# A nanobody against a Micrococcales DsrE family protein

The target is a DsrE family protein from Micrococcales, and the sequence used may be a single domain of it. The site is a largely acidic surface formed by helices and their adjoining loops and strands.

Target sequence: MSEQNKIAVVIYEPASGDISRVYRGLKTAAEFVEAGDDVAIVFDGSGVEALAALTDTSNPLHALLTSLKDDVRGACAYCATGHKVKDQLVAGGWPLLDQAAGEASIRDLVNEGRQVLNY

Starting nanobody: EVQLVESGGGVVQPGRSLRLSCAASGFDFSSRRMHWVRQAPGKGLEWIGNISYSGRTNYNPSLKSLVTISRDDSTNTLYLQMNSLRAEDTAIYYCAKKKPGRTLNIGNPEGFYWGKGTLVTVSS

All structures and outcomes here are computed predictions, and none has been tested by experiment. Numbering is sequential along each chain and follows no antibody scheme.

In the starting model, the binder's CDR2 gathers around target Glu34, while CDR1 and CDR3 converge on target Asp70 and Asp71. Further along, CDR3 reaches target Asp38. Each candidate is built on the best design so far, called the template, and compared with it. Replacements are always in the binder.

## CDR3 and CDR1 around target Asp70

The first candidate has glutamine in place of Pro100, a CDR3 residue that rests against target Asp70. Grafting it onto the template greatly improves the predicted grip. Gln100 keeps that contact, extends along target Lys69 and Pro95, and hydrogen-bonds to the backbone of target Val72. The gain plausibly comes from the longer reach and a neutral amide, which offers a bond that proline's ring cannot. This candidate becomes the template.

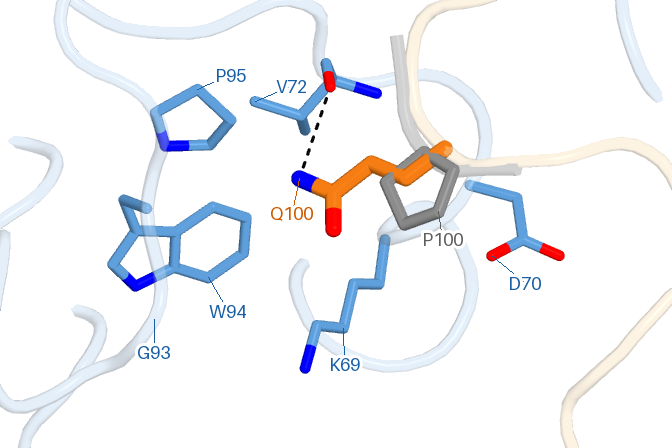
Glutamine (orange) in place of binder Pro100 (gray), with target residues including Lys69, Asp70, Val72 and Pro95 in blue. In every panel, a dashed line is a polar contact in that particular model; the text goes by what most predictions agree on, which may be fewer bonds.

Next come glutamate in place of Arg32 and valine in place of Gln100. Arg32, in CDR1, forms a salt bridge with target Asp70, bonds to the backbone of target Thr66 and lies against the like-charged target Lys69. The predicted binding call is much weaker than the template's. The model finds no reliable placement for this candidate. Glutamate would probably repel target Asp70, and valine lacks the amide, so either could be responsible.

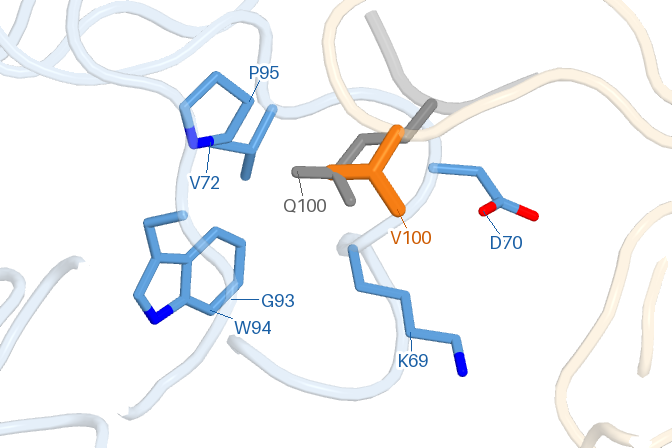
Valine in place of binder Gln100, near target Lys69, Asp70, Val72 and Pro95.

Another candidate puts tyrosine in place of Arg32, the partner of target Asp70, and histidine in place of Arg56, which leans on target Glu34 and bonds to its backbone. Checked in silico, it looks like a large downgrade. His56 preserves both contacts, whereas Tyr32 touches target Lys69 and Asp70 without the salt bridge or hydrogen bond. That points toward position 32, although the pair does not isolate it.

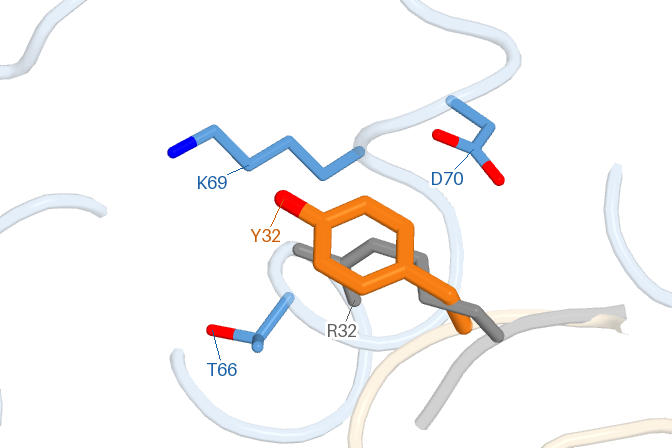
Tyrosine in place of binder Arg32, near target Thr66, Lys69 and Asp70.

## The polar contacts from target Glu34 to Arg73

Leucine in place of Asn58 comes with isoleucine in place of Gly101. Asn58 bonds to the backbone of target Glu34, and Gly101 uses its own backbone to bond with target Asp70 and Arg73. Grafting on the pair is predicted to loosen the grip sharply. No dependable complex emerges. Leucine cannot supply asparagine's hydrogen bond, and a branched side chain at 101 may obstruct the close approach of the two backbones.

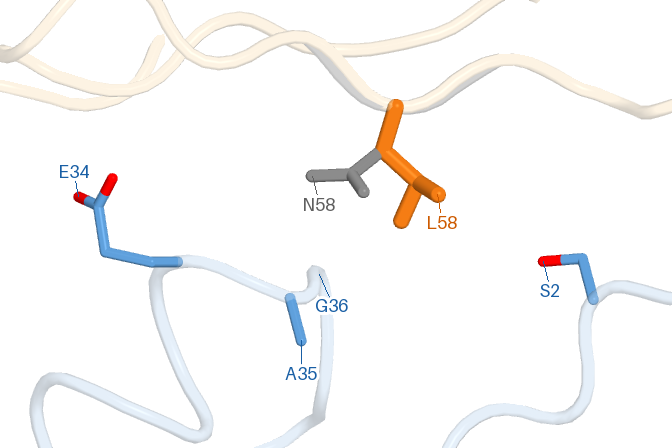
Leucine in place of binder Asn58, overlaid on the template's pose near target Glu34, Ala35 and Gly36.

Valine in place of Arg56 and phenylalanine in place of Gln100 alter residues that bond to the target backbone at Glu34 and Val72, respectively. The computed call is greatly weakened binding. The docking is uncertain, but neither new side chain can form those bonds, which may explain the loss.

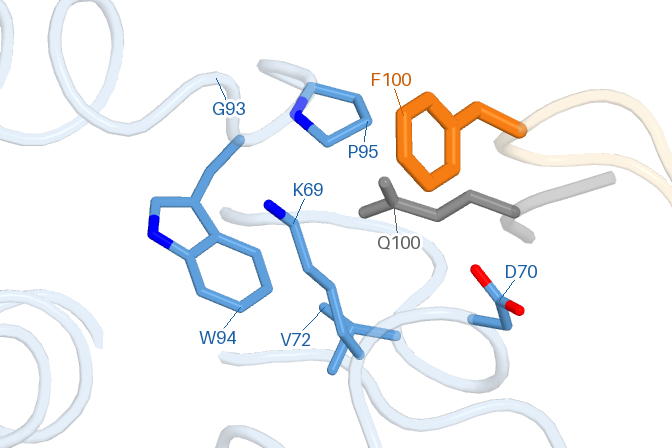
Phenylalanine in place of binder Gln100, near target Val72, Trp94 and Pro95.

The next candidate has glutamine in place of Ser31, which only grazes target Thr66 and Ser67, and threonine in place of Lys97, which forms a salt bridge with target Asp70. In silico this looks like a major downgrade. Its contacts cannot be assigned with confidence. Short, neutral threonine is the likelier cause because it gives up a charge pair, though Gln31 may contribute.

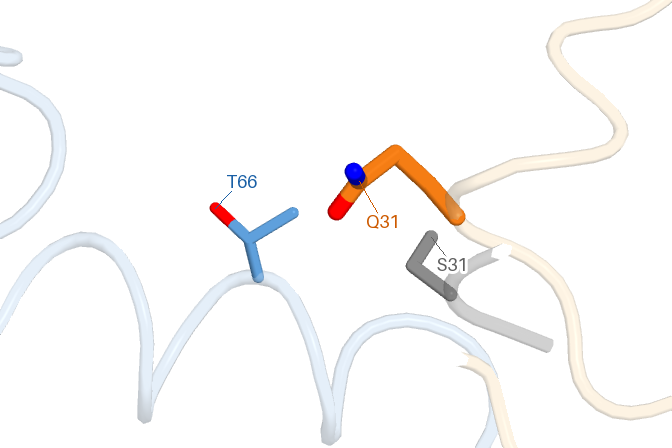
Glutamine in place of binder Ser31, near target Thr66.

Isoleucine in place of Arg56 and methionine in place of Gln100 revisit the contacts with target Glu34 and Val72. Adding them to the template greatly loosens the modelled grip. Ile56 still touches target Glu34, Met100 lies along target Lys69, Asp70, Trp94 and Pro95, and binder Gly101 gains a backbone bond to target Val72. Both original side-chain hydrogen bonds are gone, however, which suggests that nonpolar contact is a poor substitute at one or both positions.

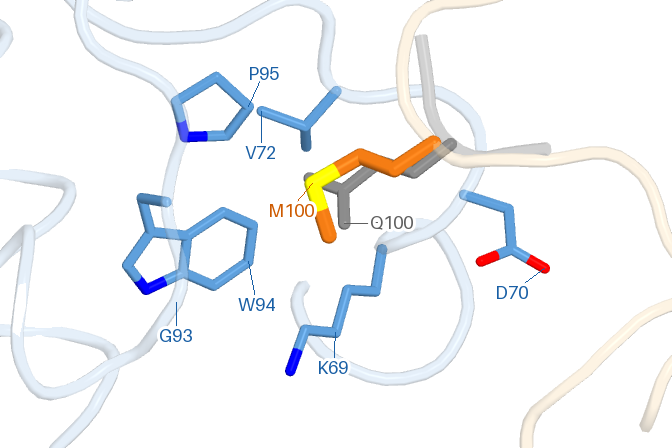
Methionine in place of binder Gln100, near target Lys69, Asp70, Trp94 and Pro95.

Methionine in place of Tyr53, which sits against target Ser67, is paired with aspartate in place of Gly101, the backbone partner of target Asp70 and Arg73. Predicted binding is far weaker than the template's. The model settles on no clear arrangement. Aspartate may add unwelcome bulk and negative charge beside target Asp70, but the loss of the aromatic ring could also matter.

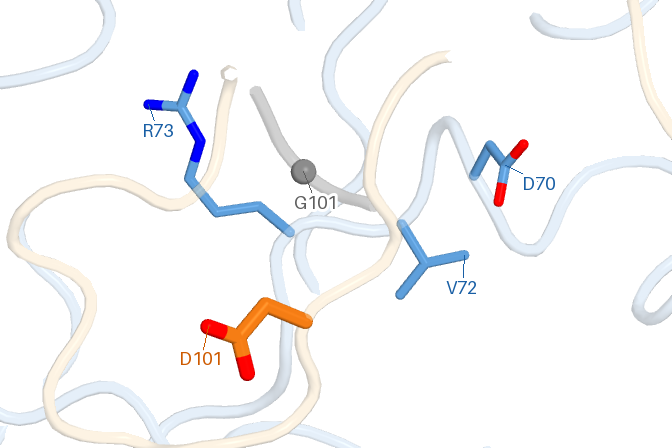
Aspartate in place of binder Gly101, overlaid on the template's pose near target Asp70, Val72 and Arg73.

## CDR3 between target Val72 and Asp38

Lysine in place of Arg56 and arginine in place of Gln100 offer basic side chains to the target backbone at Glu34 and Val72, where the old residues bond. The computational check shows a steep downgrade. There is no trustworthy pose to inspect. Both new residues can donate hydrogen bonds, so that ability alone seems insufficient.

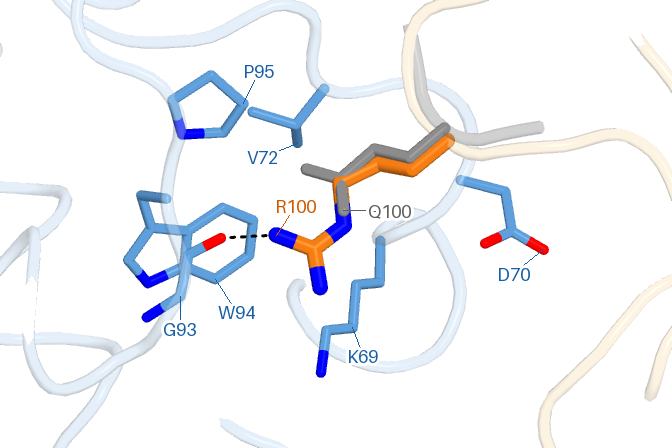
Arginine in place of binder Gln100 in the paired candidate, near target Lys69, Asp70 and Val72.

Arginine in place of Gln100 is also tried alone, changing only the residue that bonds to target Val72. Grafted onto the template, it greatly loosens the expected grip. The placement is again unresolved. Arginine may be too long for the bond, or may be repelled by target Lys69. It could account for the preceding result by itself, leaving lysine at 56 unjudged.

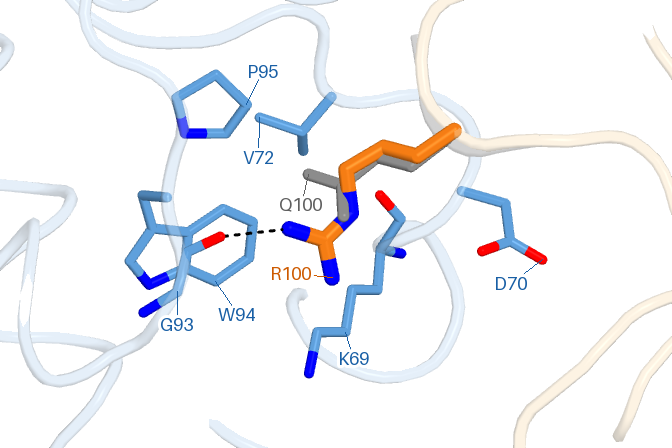
Arginine alone in place of binder Gln100, near target Lys69, Val72 and Pro95.

Leucine in place of Gln100 accompanies asparagine in place of Leu104, which rests on target Asp38 and bonds to it through the binder backbone. The modelled call is much weaker binding. No convincing bound structure results. Leucine lacks the amide that reaches target Val72, while asparagine may change how the loop sits over target Asp38.

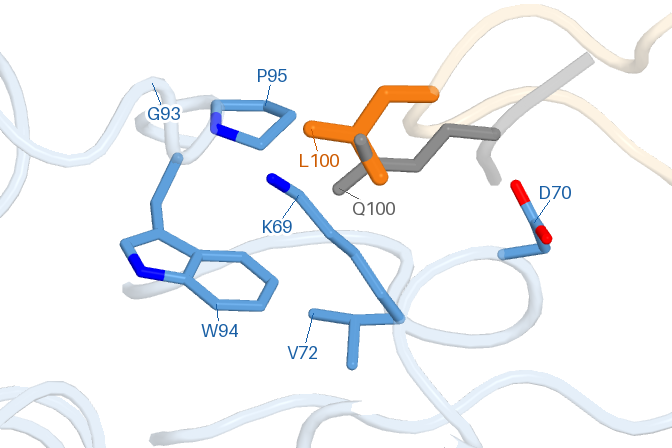
Leucine in place of binder Gln100, near target Asp70, Val72 and Pro95.

Arginine in place of Lys98 changes a residue that hydrogen-bonds to the backbone of target Asp70. Checked in silico, this single replacement looks like a large downgrade. Yet Arg98 keeps the bond, touches target Asp71 and forms a salt bridge with it. The contacts do not explain the result, a reminder that an extra charge pair need not improve a design.

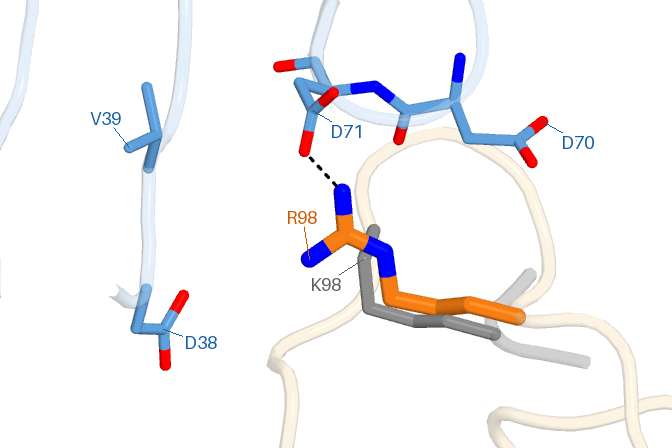
Arginine in place of binder Lys98, near target Asp38, Asp70 and Asp71.

Tyrosine in place of Ser31 and histidine in place of Leu104 affect the faint contact with target Thr66 and Ser67 and the closer one with target Asp38. Together they are predicted to loosen the template's grip severely. The binding geometry remains undetermined. Either ring might be hard to accommodate, and their effects cannot be separated.

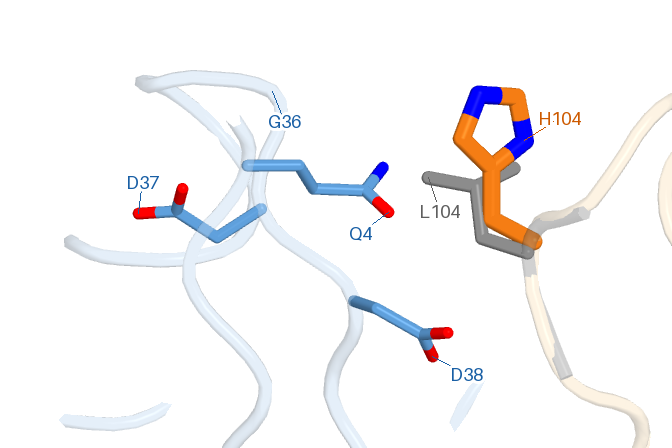
Histidine in place of binder Leu104, near target Gln4, Asp37 and Asp38.

## The target surface around Ser67 and its flanks

In CDR2, lysine in place of Tyr53 comes with threonine in place of Ser54. Tyr53 lies against target Ser67, and Ser54 bonds to target Glu34. The predicted call is weaker binding than the template's. Both contacts survive, although binder Arg32 no longer meets target Lys69. The cause is unclear; flexible lysine may cover the surface less well than a ring.

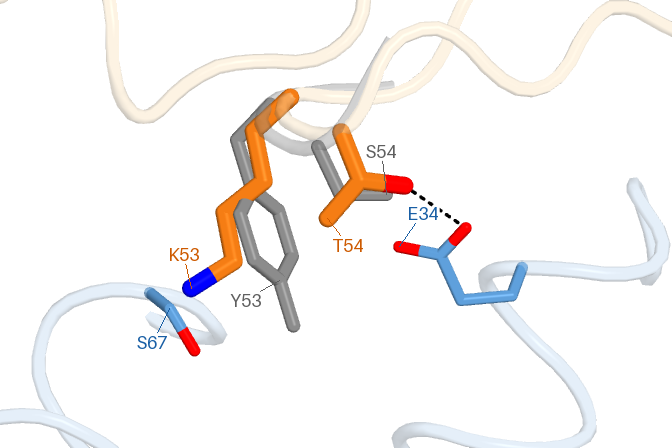
Lysine in place of binder Tyr53 and threonine in place of binder Ser54, near target Glu34 and Ser67.

Lysine in place of Arg32 and tyrosine in place of Gln100 change two residues that touch target Lys69 and Asp70. By computation, the pair looks like a major downgrade. The model cannot position it reliably. Lysine keeps the charge but may not span target Thr66 and Asp70 as arginine does, and tyrosine may be too bulky to mimic glutamine.

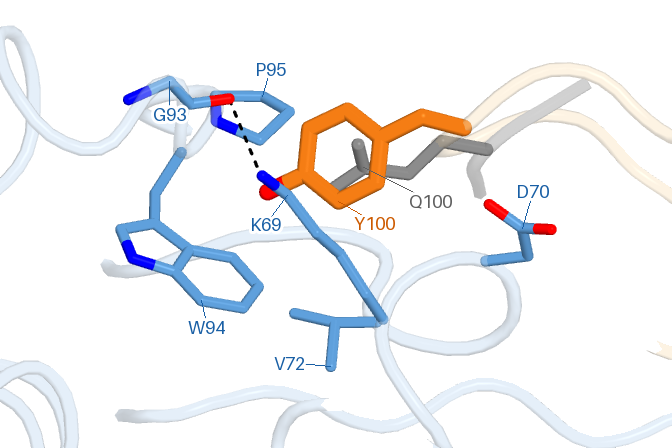
Tyrosine in place of binder Gln100, near target Lys69, Asp70, Val72 and Pro95.

Methionine in place of Gln100 and serine in place of Leu104 alter the partners of target Val72 and Asp38. Grafting them on greatly loosens the predicted grip. No well-defined complex is found. Methionine again removes the amide, and serine offers less contact surface than leucine, so both may contribute.

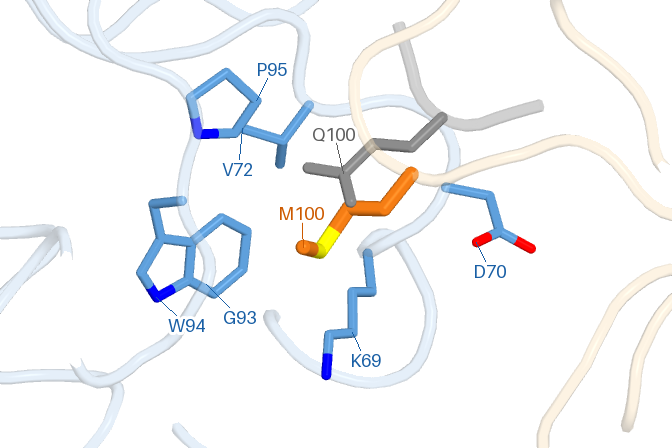
Methionine in place of binder Gln100, near target Val72, Gly93, Trp94 and Pro95.

Isoleucine in place of Ser31, which just brushes target Thr66 and Ser67, is combined with aspartate in place of Asn105, which has no consistent target contact. The computed call is improved binding. Ile31 now rests against target Thr66, Asp105 still has no steady partner, and binder Arg32 loses its contact with target Lys69. That separation also occurs in the candidate with Lys53 and Thr54, so relief of charge repulsion is unlikely to be the whole reason. The new isoleucine contact is a plausible cause, though an indirect effect of Asp105 is possible. Both replacements enter the template.

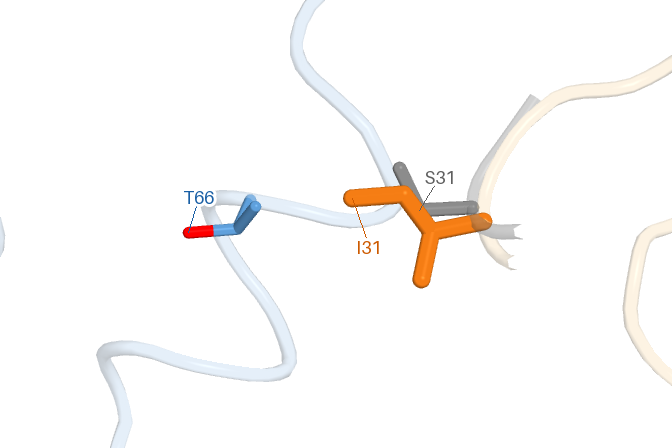
Isoleucine in place of binder Ser31, near target Thr66.

## CDR1 and CDR2 at target Val33 and Glu34

Asparagine in place of Arg33 comes with histidine in place of Ser52. Binder Arg33 touches target Val33 and forms a salt bridge with target Asp71, while Ser52 bonds to target Glu34. Checked in silico, the pair looks like an upgrade. His52 lies against target Val33 and Glu34, Asn33 only skims target Val33, and binder Tyr53 gains a hydrogen bond to target Ser67. The salt bridge and the serine's bond disappear, as does the bond from binder Arg56 to the target Glu34 backbone. The smaller residue at 33 may make room for the histidine ring, with a closer fit outweighing these losses, but neither replacement is tested alone. Both are carried forward.

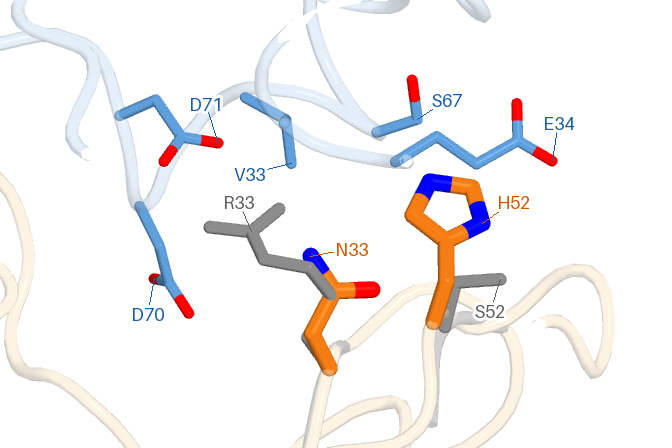
Asparagine in place of binder Arg33 and histidine in place of binder Ser52, near target Val33, Glu34, Ser67 and Asp71.

## The whole interface

The best design overall carries Ile31, Asn33, His52, Gln100 and Asp105. Its interface is modelled with confidence, and its predicted binding is far better than that of the starting nanobody.

Final sequence: EVQLVESGGGVVQPGRSLRLSCAASGFDFSIRNMHWVRQAPGKGLEWIGNIHYSGRTNYNPSLKSLVTISRDDSTNTLYLQMNSLRAEDTAIYYCAKKKQGRTLDIGNPEGFYWGKGTLVTVSS

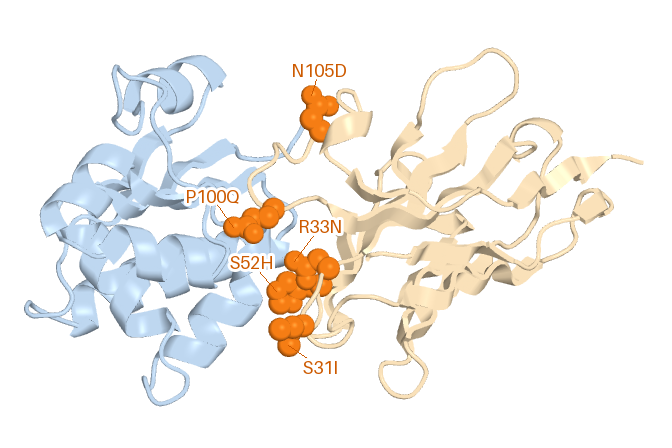
The final complex, with the target in pale blue, the binder in pale orange and the side chains that differ from the start as orange spheres.

The predictions favor a binder that surrounds target Asp70, with salt bridges from Arg32 and Lys97 and bonds to its backbone from Lys98 and Gly101. The clearest preferences, each supported by single replacements, are glutamine at 100, whose neutral amide reaches the target Val72 backbone, and lysine over arginine at 98.

The remaining preferences rest on paired replacements and are less certain. Around target Val33 and Glu34, the models favor a histidine ring at 52 with the smaller Asn33, hydrogen bonds from Ser54 and Asn58, and the long side chain of Arg56. On the flanks, they favor nonpolar Ile31 against target Thr66, aromatic Tyr53 at target Ser67, and Leu104 over target Asp38.

The same predictions argue against hydrophobic, aromatic or basic residues at 100, adding a side chain at 101, polar replacements at 104, and removing the positive charges at 32 and 97. Although the site is acidic, positive charge appears useful only where it fits: the best design has no salt bridge to target Asp71.